# Side-chain swaps in a nanobody against a bacterial nuclear transport factor 2 family protein

Target sequence: MADHDATQLIDAYCAAWSEPDPGRRREILGGVWADGGTYTDPNVHAVGLDDLLAHIGSVVARRPGARVVRTSRVDVHHGLARFAWQVVQADGTALPEGLDLAEFTGDGRIRRIVGFFGPLAKA

Starting nanobody sequence: EVQLVESGGGLVQPGGSLTLSCAASGFTFSEYIMAWYRQAPGKKRELVAFILGNGTTYYMDSVKGRFTISRDNAKNSVYLQMNSLRAEDTAVYYCAAIKDIGGYISWGQGTLVTVSS

Structure prediction before any mutation:
Amino acid sequence: MADHDATQLIDAYCAAWSEPDPGRRREILGGVWADGGTYTDPNVHAVGLDDLLAHIGSVVARRPGARVVRTSRVDVHHGLARFAWQVVQADGTALPEGLDLAEFTGDGRIRRIVGFFGPLAKA
Amino acid sequence: EVQLVESGGGLVQPGGSLTLSCAASGFTFSEYIMAWYRQAPGKKRELVAFILGNGTTYYMDSVKGRFTISRDNAKNSVYLQMNSLRAEDTAVYYCAAIKDIGGYISWGQGTLVTVSS
């Protein structure tokens, strides 16, 4: 999978987190999410598209007008990617940056997202 | 409902120290990211530091080594120890509670820190 293809998948994924309309969000995320794909962060583990959409929907409802912005290149090797992202609230306030690992299927869908909040802490 | 009450602001000379406190209620404190933001006159509110429930911290570059964020989950409180204060640290400091990444953010009322001779 080329870096360009992975970037398009990740940008669609971020767009789903930014989309206030549930129907449009399902179309965006469903176009890139693998059957049974998983999303995990420190607070939530979601399995499958419907579970993830329910979680995203609750999050988006709590932050109207916010956007998720990819803040790094998408680094890819062996069907695995890493990227950074940030929520920007409607009033321009930036929330803490996050770091994600993504895993892709051979047919170019996201099978797994693992997210961490914040940059790596210095020891 | 989520409530955040900041305290500890005041007037301090350059090179001085202050400790800000934020008392939280209305949510499961250990599950939230706690953060300090500040807003100087005429500027946008900016992230200063945050701390995860597991104690992982982050600082903006201009405060690293001078400020320390900490939390006491038993007391539902978050703190900001500010040392070696400079005039550019003058701002209203806000405590924030963040449910999850991309999620809900709640604000306190703010506490004024003035660093002046």

The target is a bacterial protein of the nuclear transport factor 2 family, and the site combines loops, strands and helices. The binder's framework meets the target loop from Thr93 to Pro96, its CDR2 lies against Phe117 to Pro119, and its CDR3 reaches Asn43, Arg62 and Trp85. Numbering is sequential along each chain and follows no antibody scheme.

All structures and changes in binding are computed, not measured. Each candidate is made from and compared with the incumbent, the best design so far, which is initially the starting nanobody.

## The CDR loops and the target's aromatic surface

The first candidate, E31K with G103A, is predicted to be binding-neutral. In CDR1, Glu31 only grazes target Asn43, and lysine finds no lasting partner. In CDR3, the new methyl group of Ala103 rests on target Val59, while binder Asp100 exchanges its salt bridge with target Arg62 for a hydrogen bond to Asn43. These changes may offset each other. Neutral swaps are not carried forward.

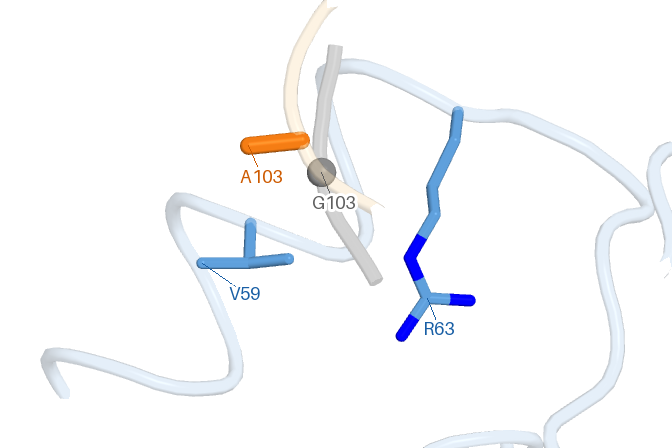
G103A is shown near target Val59 and Arg63, with the old side chain gray, the new one orange and target residues blue. Here and below, any dashes link polar atoms that lie close in one sampled model; the discussion ignores those that don't recur across predictions.

For this binder, L52F with I101M is neutral in the prediction. Phe52 in CDR2 keeps the leucine's contact with target Phe117 and adds Gly118. Met101 in CDR3 retains target Trp85 and Phe117 and extends to Trp17 and Tyr39. Wider hydrophobic contact is evidently not enough here.

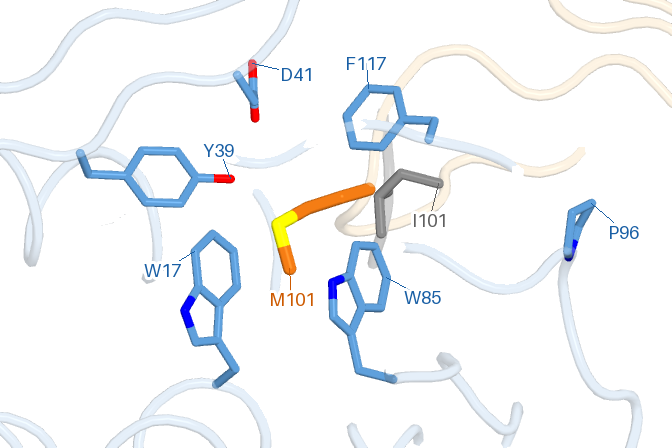
I101M is shown among target Trp17, Tyr39, Trp85 and Phe117.

Applied together, F50E and I105T are predicted to be highly detrimental to binding. Phe50 in CDR2 lies against target Pro96, Gly118 and Pro119, whereas Ile105 in CDR3 only brushes Gln89 and Leu95. The candidate cannot be placed reliably on the target, so its contacts are unknown. A carboxylate probably suits the proline surface poorly, although the two swaps are not separated.

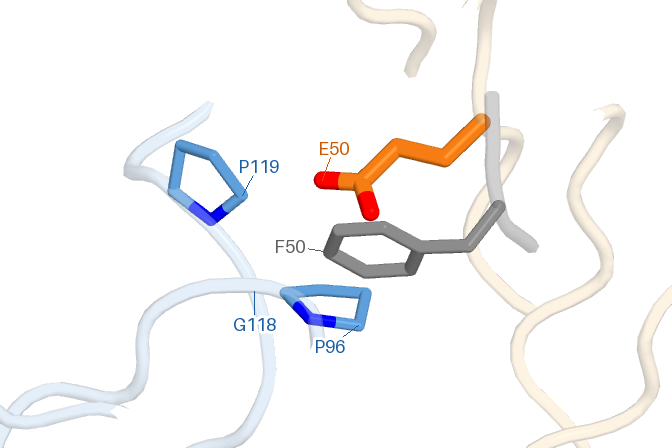
F50E is shown against target Pro96, Gly118 and Pro119.

With I101P introduced, the computed affinity holds steady. Proline touches target Trp85 and Phe117 just as isoleucine does. Binder Asp100 gains contact with target Phe117 and loses its salt bridge, while binder Leu52 draws back from Phe117. The loop appears to tolerate proline's restricted backbone.

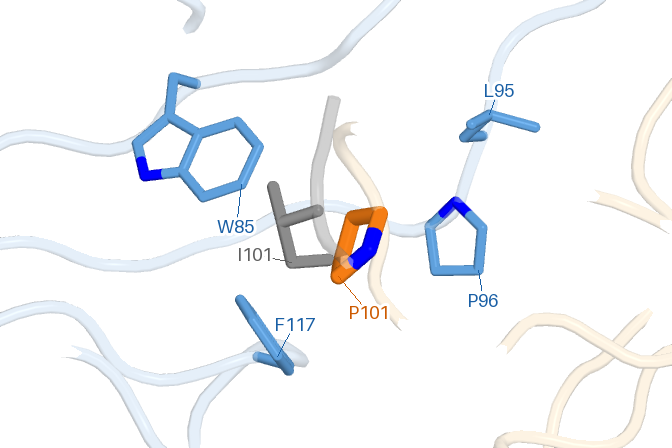
I101P is shown beside target Trp85, Leu95, Pro96 and Phe117.

The pairing of I101P with G103A is binding-neutral in the model. Pro101 preserves the isoleucine's contacts, Ala103 meets target Val59 more fully than glycine does, and binder Asp100 reaches target Phe117. These additions seem too modest to matter, and the starting design remains the incumbent.

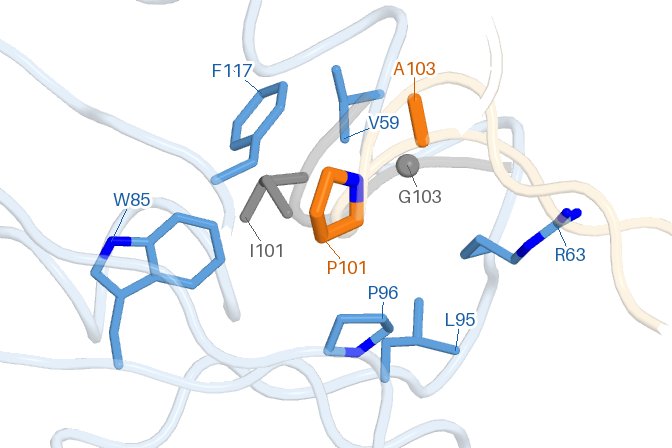
I101P and G103A are shown with target Val59, Arg63, Trp85 and Phe117.

For this binder, Y58M with Y104S is expected to hinder binding. Tyr58 in CDR2 rests on target Pro119, and Tyr104 in CDR3 lightly touches target Arg62. With both rings removed, no dependable arrangement of the complex emerges, and the loss cannot be assigned to either swap.

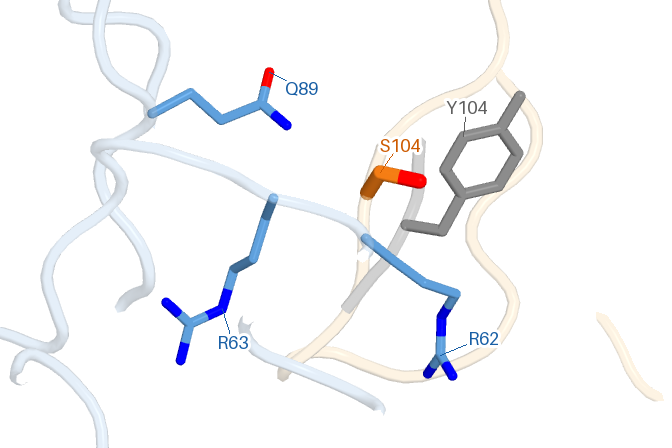
Y104S is shown near target Arg62, Arg63 and Gln89.

Applied to the incumbent, F50A with G103N is predicted to be detrimental. Alanine is probably too small to cover target Pro96, Gly118 and Pro119 as Phe50 does. Asparagine adds polar bulk where glycine skims target Val59, Arg63 and Leu95. Either could contribute, and the modelled complex is too uncertain to show new contacts.

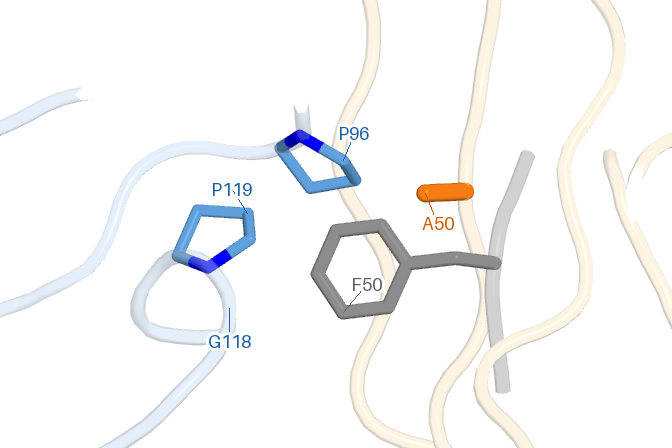
F50A is shown against target Pro96, Gly118 and Pro119.

With I101P and G102F introduced, the predicted affinity rises. Gly102 in CDR3 makes only glancing contacts, whereas phenylalanine settles among target Trp17, Val59, Trp85 and Phe117, and its backbone hydrogen-bonds to Arg63. Pro101 keeps the isoleucine's partners, and binder Asp100 again meets target Phe117. Because I101P alone is neutral, the gain probably comes from the ring filling a largely hydrophobic pocket, with or without help from the proline. Both swaps enter the incumbent.

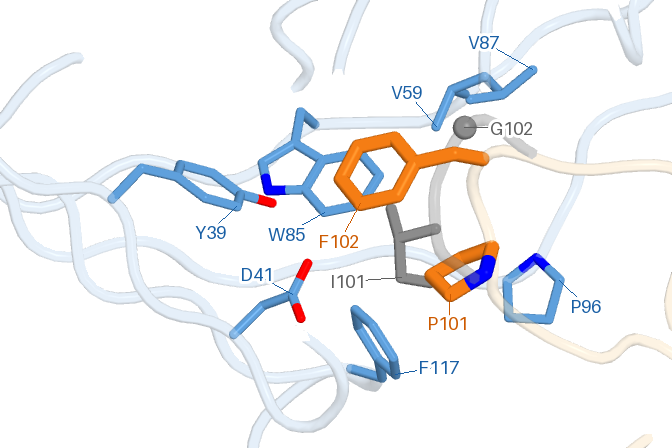
G102F and I101P are shown among target Tyr39, Val59, Trp85 and Phe117.

## CDR2 and the target's proline-bearing loops

F50E with Y104M is a large predicted loss for binding. Phe50 covers target Pro96, Gly118 and Pro119 in the incumbent, while Tyr104 has only marginal contact with target Arg62 and Gln89. The candidate yields no trustworthy complex. Both candidates carrying Glu50 fare very poorly, which points to that swap without isolating it.

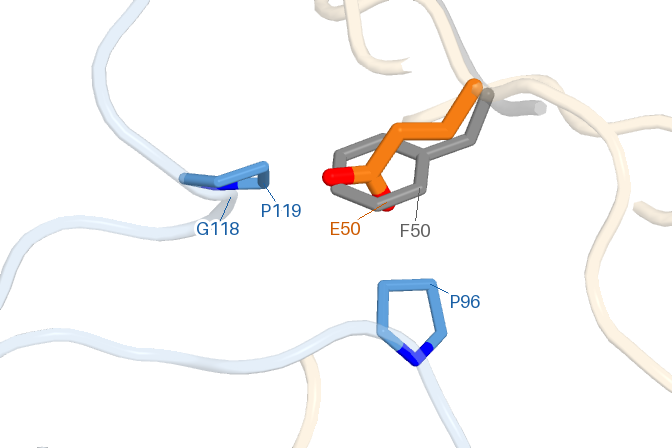
F50E is shown beside target Pro96, Gly118 and Pro119.

For this binder, Y58I hinders binding in the model. Isoleucine still touches target Pro119, and binder Thr56 and Phe102 gain contacts with target Ala121 and Val87, respectively. However, binder Phe50 loses target Gly118, and Phe102 loses its backbone hydrogen bond to target Arg63. The branched side chain may shift how the binder sits, with effects as far away as CDR3.

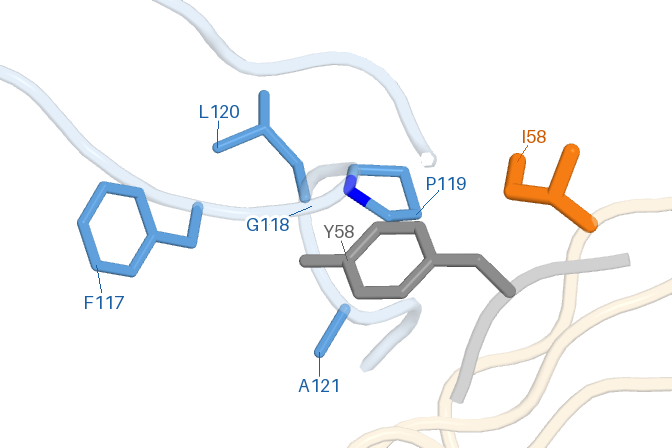
Y58I is shown along the target segment from Phe117 to Ala121.

## The CDR3 pocket and the CDR2 surface

Applied together, L52M and F102Y are predicted to be beneficial for binding. Met52 lies against target Phe117, which leucine only grazes in the incumbent. Tyr102 keeps target Trp17, Trp85 and the backbone bond to Arg63, and trades Val59 and Phe117 for Tyr39. It also hydrogen-bonds to the target's Tyr13 and Asp100, while the binder's own Asp100 loses its salt bridge. The pocket thus seems to offer polar partners for a hydroxyl, though this candidate does not separate the swaps. Both are carried forward.

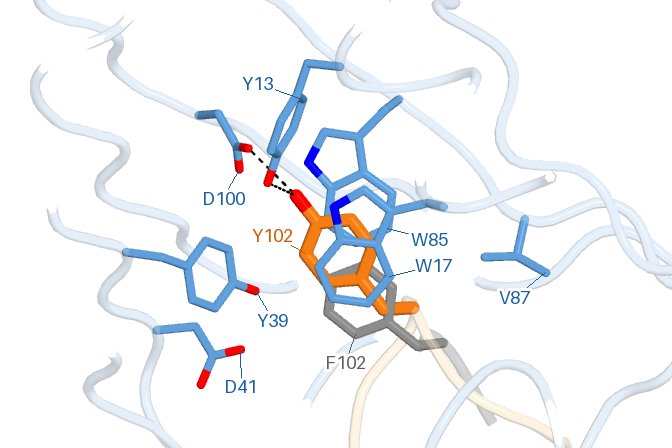
F102Y is shown among target Tyr13, Trp17, Tyr39, Trp85 and Asp100.

With T56G introduced, the modelled affinity is essentially unchanged. Thr56 in CDR2 touches target Ala121, and glycine makes no persistent contact. This interaction near the target's C-terminus appears dispensable.

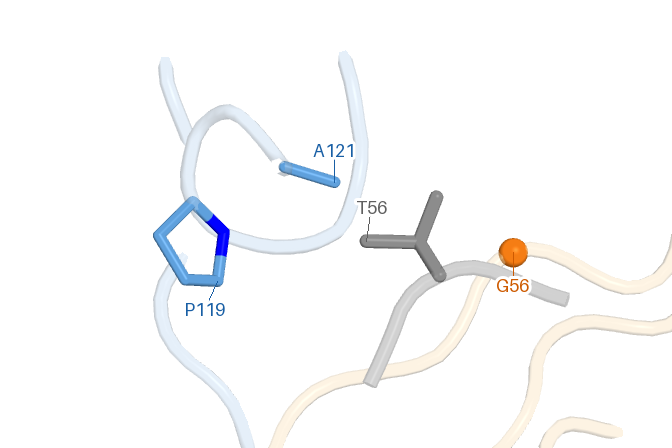
T56G is shown near target Pro119 and Ala121.

F50N is a loss for predicted binding. Asparagine retains target Pro96 but gives up Gly118 and Pro119. Elsewhere, binder Leu47 gains target Pro96, and binder Asp100 recovers its salt bridge to target Arg62 as binder Tyr104 leaves that residue. This single swap isolates position 50 and suggests that a small polar amide cannot replace a broad nonpolar face against the prolines.

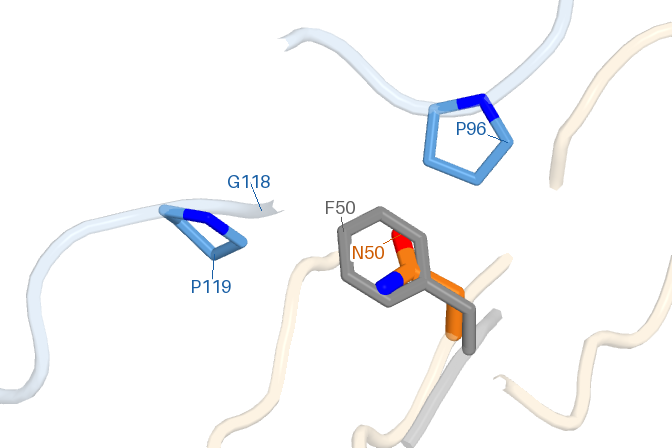
F50N is shown against target Pro96, Gly118 and Pro119.

## The base of CDR3 and the edge of CDR2

For this binder, I98L is predicted to help binding. Leucine, near the start of CDR3, keeps the isoleucine's contact with target Pro96 and adds Leu95. Binder Tyr102 also gains packing and a hydrogen bond with target His55. The two side chains are isomers, so the benefit probably lies in shape: moving the branch point may improve the local fit and reseat the loop. Leu98 joins the incumbent.

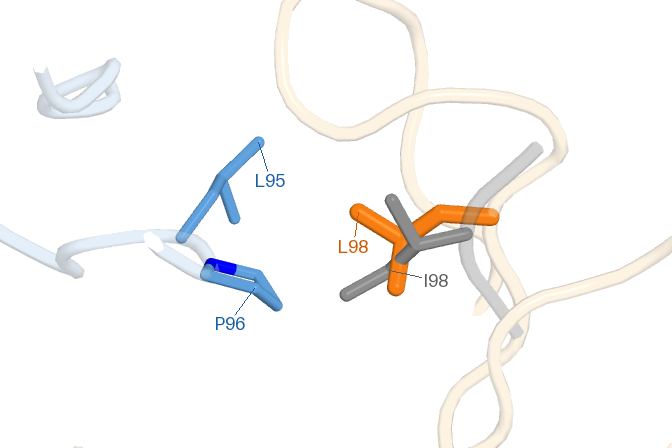
I98L is shown beside target Leu95 and Pro96.

Applied to this new incumbent, T56G is predicted to be neutral for binding. The threonine's contact with target Ala121 again disappears without replacement, supporting the inference that it contributes little.

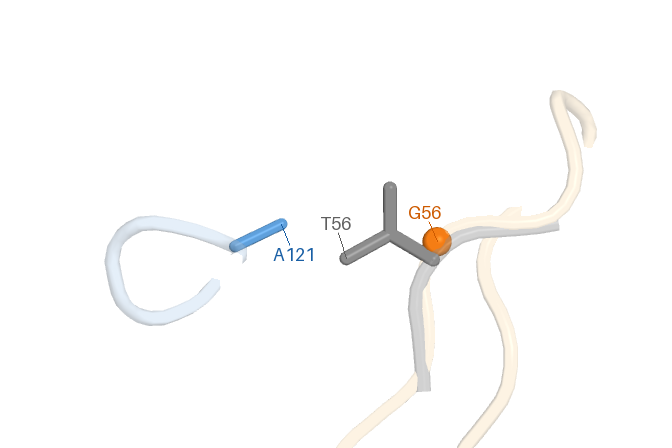
T56G is shown next to target Ala121.

With T56G and Y58D introduced, the expected affinity stays about level. Gly56 only skims target Ala121, and Asp58 maintains the tyrosine's contact with target Pro119. Binder Leu47 and Met52 gain target Pro96 and Gly118, respectively, while binder Lys99 loses its packing and backbone hydrogen bond with target Asn43. Position 58 therefore does not seem to require a ring, at least alongside Gly56.

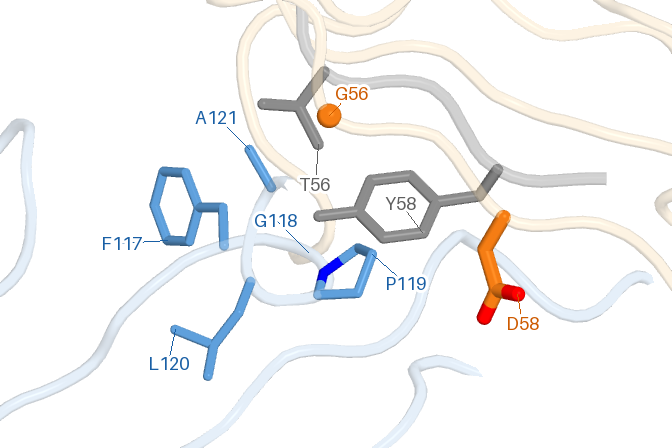
Y58D and T56G are shown along target Phe117 to Ala121.

N54D is a computed gain for binding. Neither asparagine nor aspartate at this CDR2 position holds a stable contact with the target. Elsewhere, binder Tyr58 gains target Ala121, and binder Asp100 hydrogen-bonds to target Asn43 while approaching the like-charged Asp41. Binder Thr56, Leu98 and Lys99 lose packing against target Ala121, Leu95 and Asn43, respectively. These mixed changes do not explain the gain. The candidate becomes the incumbent.

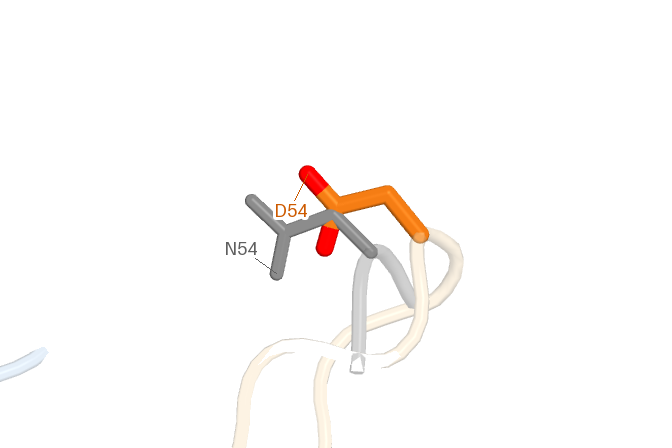
N54D is shown with no target residue close enough to be drawn.

## The aromatic side chains of CDR3 and CDR2

For this binder, Y102F severely hinders predicted binding. In the incumbent, Tyr102 hydrogen-bonds to target Asp41 and His55. Phenylalanine keeps target Trp17, Trp85, Phe117 and the backbone bond to Arg63, but loses Asp41, His55 and Val59. Binder Asp100 also moves away from target Asn43 and Asp41. Since only a hydroxyl is removed, its hydrogen bonds are the likely cause, which also suggests that F102Y contributes to the earlier gain with L52M. Tyr102 stays.

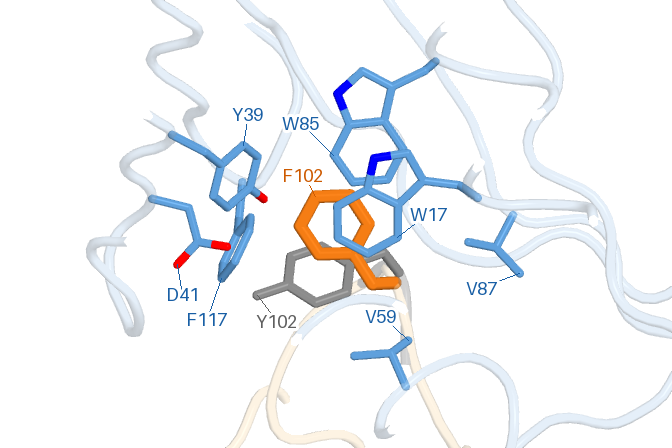
Y102F is shown among target Trp17, Asp41, Val59, Trp85 and Phe117.

Applied to the incumbent, Y58W is predicted to be neutral for binding. Tyrosine spans target Gly118, Pro119 and Ala121, whereas tryptophan keeps only Pro119. Its neighbours may compensate, as binder Met52 reaches target Gly118 and binder Thr56 reaches target Pro119 and Ala121. Tyr58 is retained.

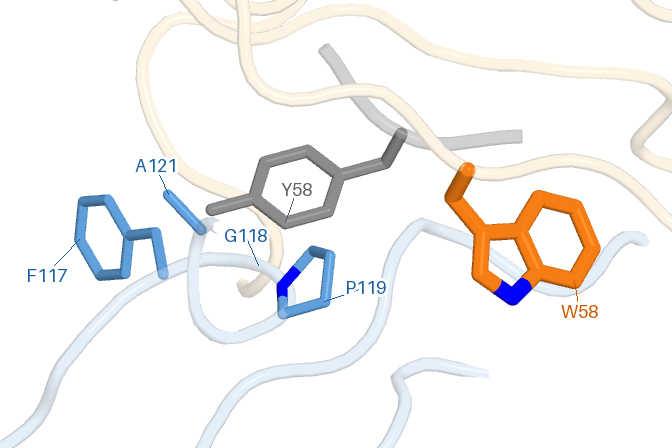
Y58W is shown beside target Phe117, Gly118, Pro119 and Ala121.

## The whole interface

The best design overall carries L52M, N54D, I98L, I101P and G102Y. Its predicted binding is far better than that of the starting nanobody, and its interface is modelled with confidence.

Final nanobody sequence: EVQLVESGGGLVQPGGSLTLSCAASGFTFSEYIMAWYRQAPGKKRELVAFIMGDGTTYYMDSVKGRFTISRDNAKNSVYLQMNSLRAEDTAVYYCAALKDPYGYISWGQGTLVTVSS

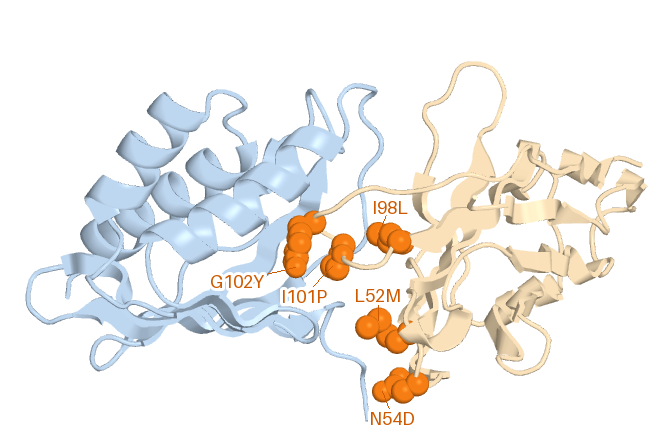
The final complex is shown with the target pale blue, the binder pale orange and the side chains that differ from the start as orange spheres.

The predictions favor a binder anchored by aromatic side chains at positions 102 and 50. Tyrosine suits position 102, apparently because its ring fits among target Trp17, Val59, Trp85 and Phe117 while its hydroxyl finds polar partners, Asp41 and His55 in the final model. Phenylalanine suits position 50, where it covers target Pro96, Gly118 and Pro119.

Around these anchors, the predictions prefer leucine to isoleucine at binder position 98, and aspartate to asparagine at 54 for reasons the contacts leave open. Position 101 accepts the nonpolar residues tried, and Met52 has no separately established benefit. Tyrosine and tryptophan serve about equally at 58, and the side chain of Thr56 appears optional. Framework Tyr37 and Trp107 meet target Thr93 in both the starting and final designs, but their importance is untested.

The changes that the predictions disfavor are removing the hydroxyl of binder Tyr102, placing isoleucine at 58, and replacing Phe50 with a polar residue or, judging from paired swaps, a charged or very small one.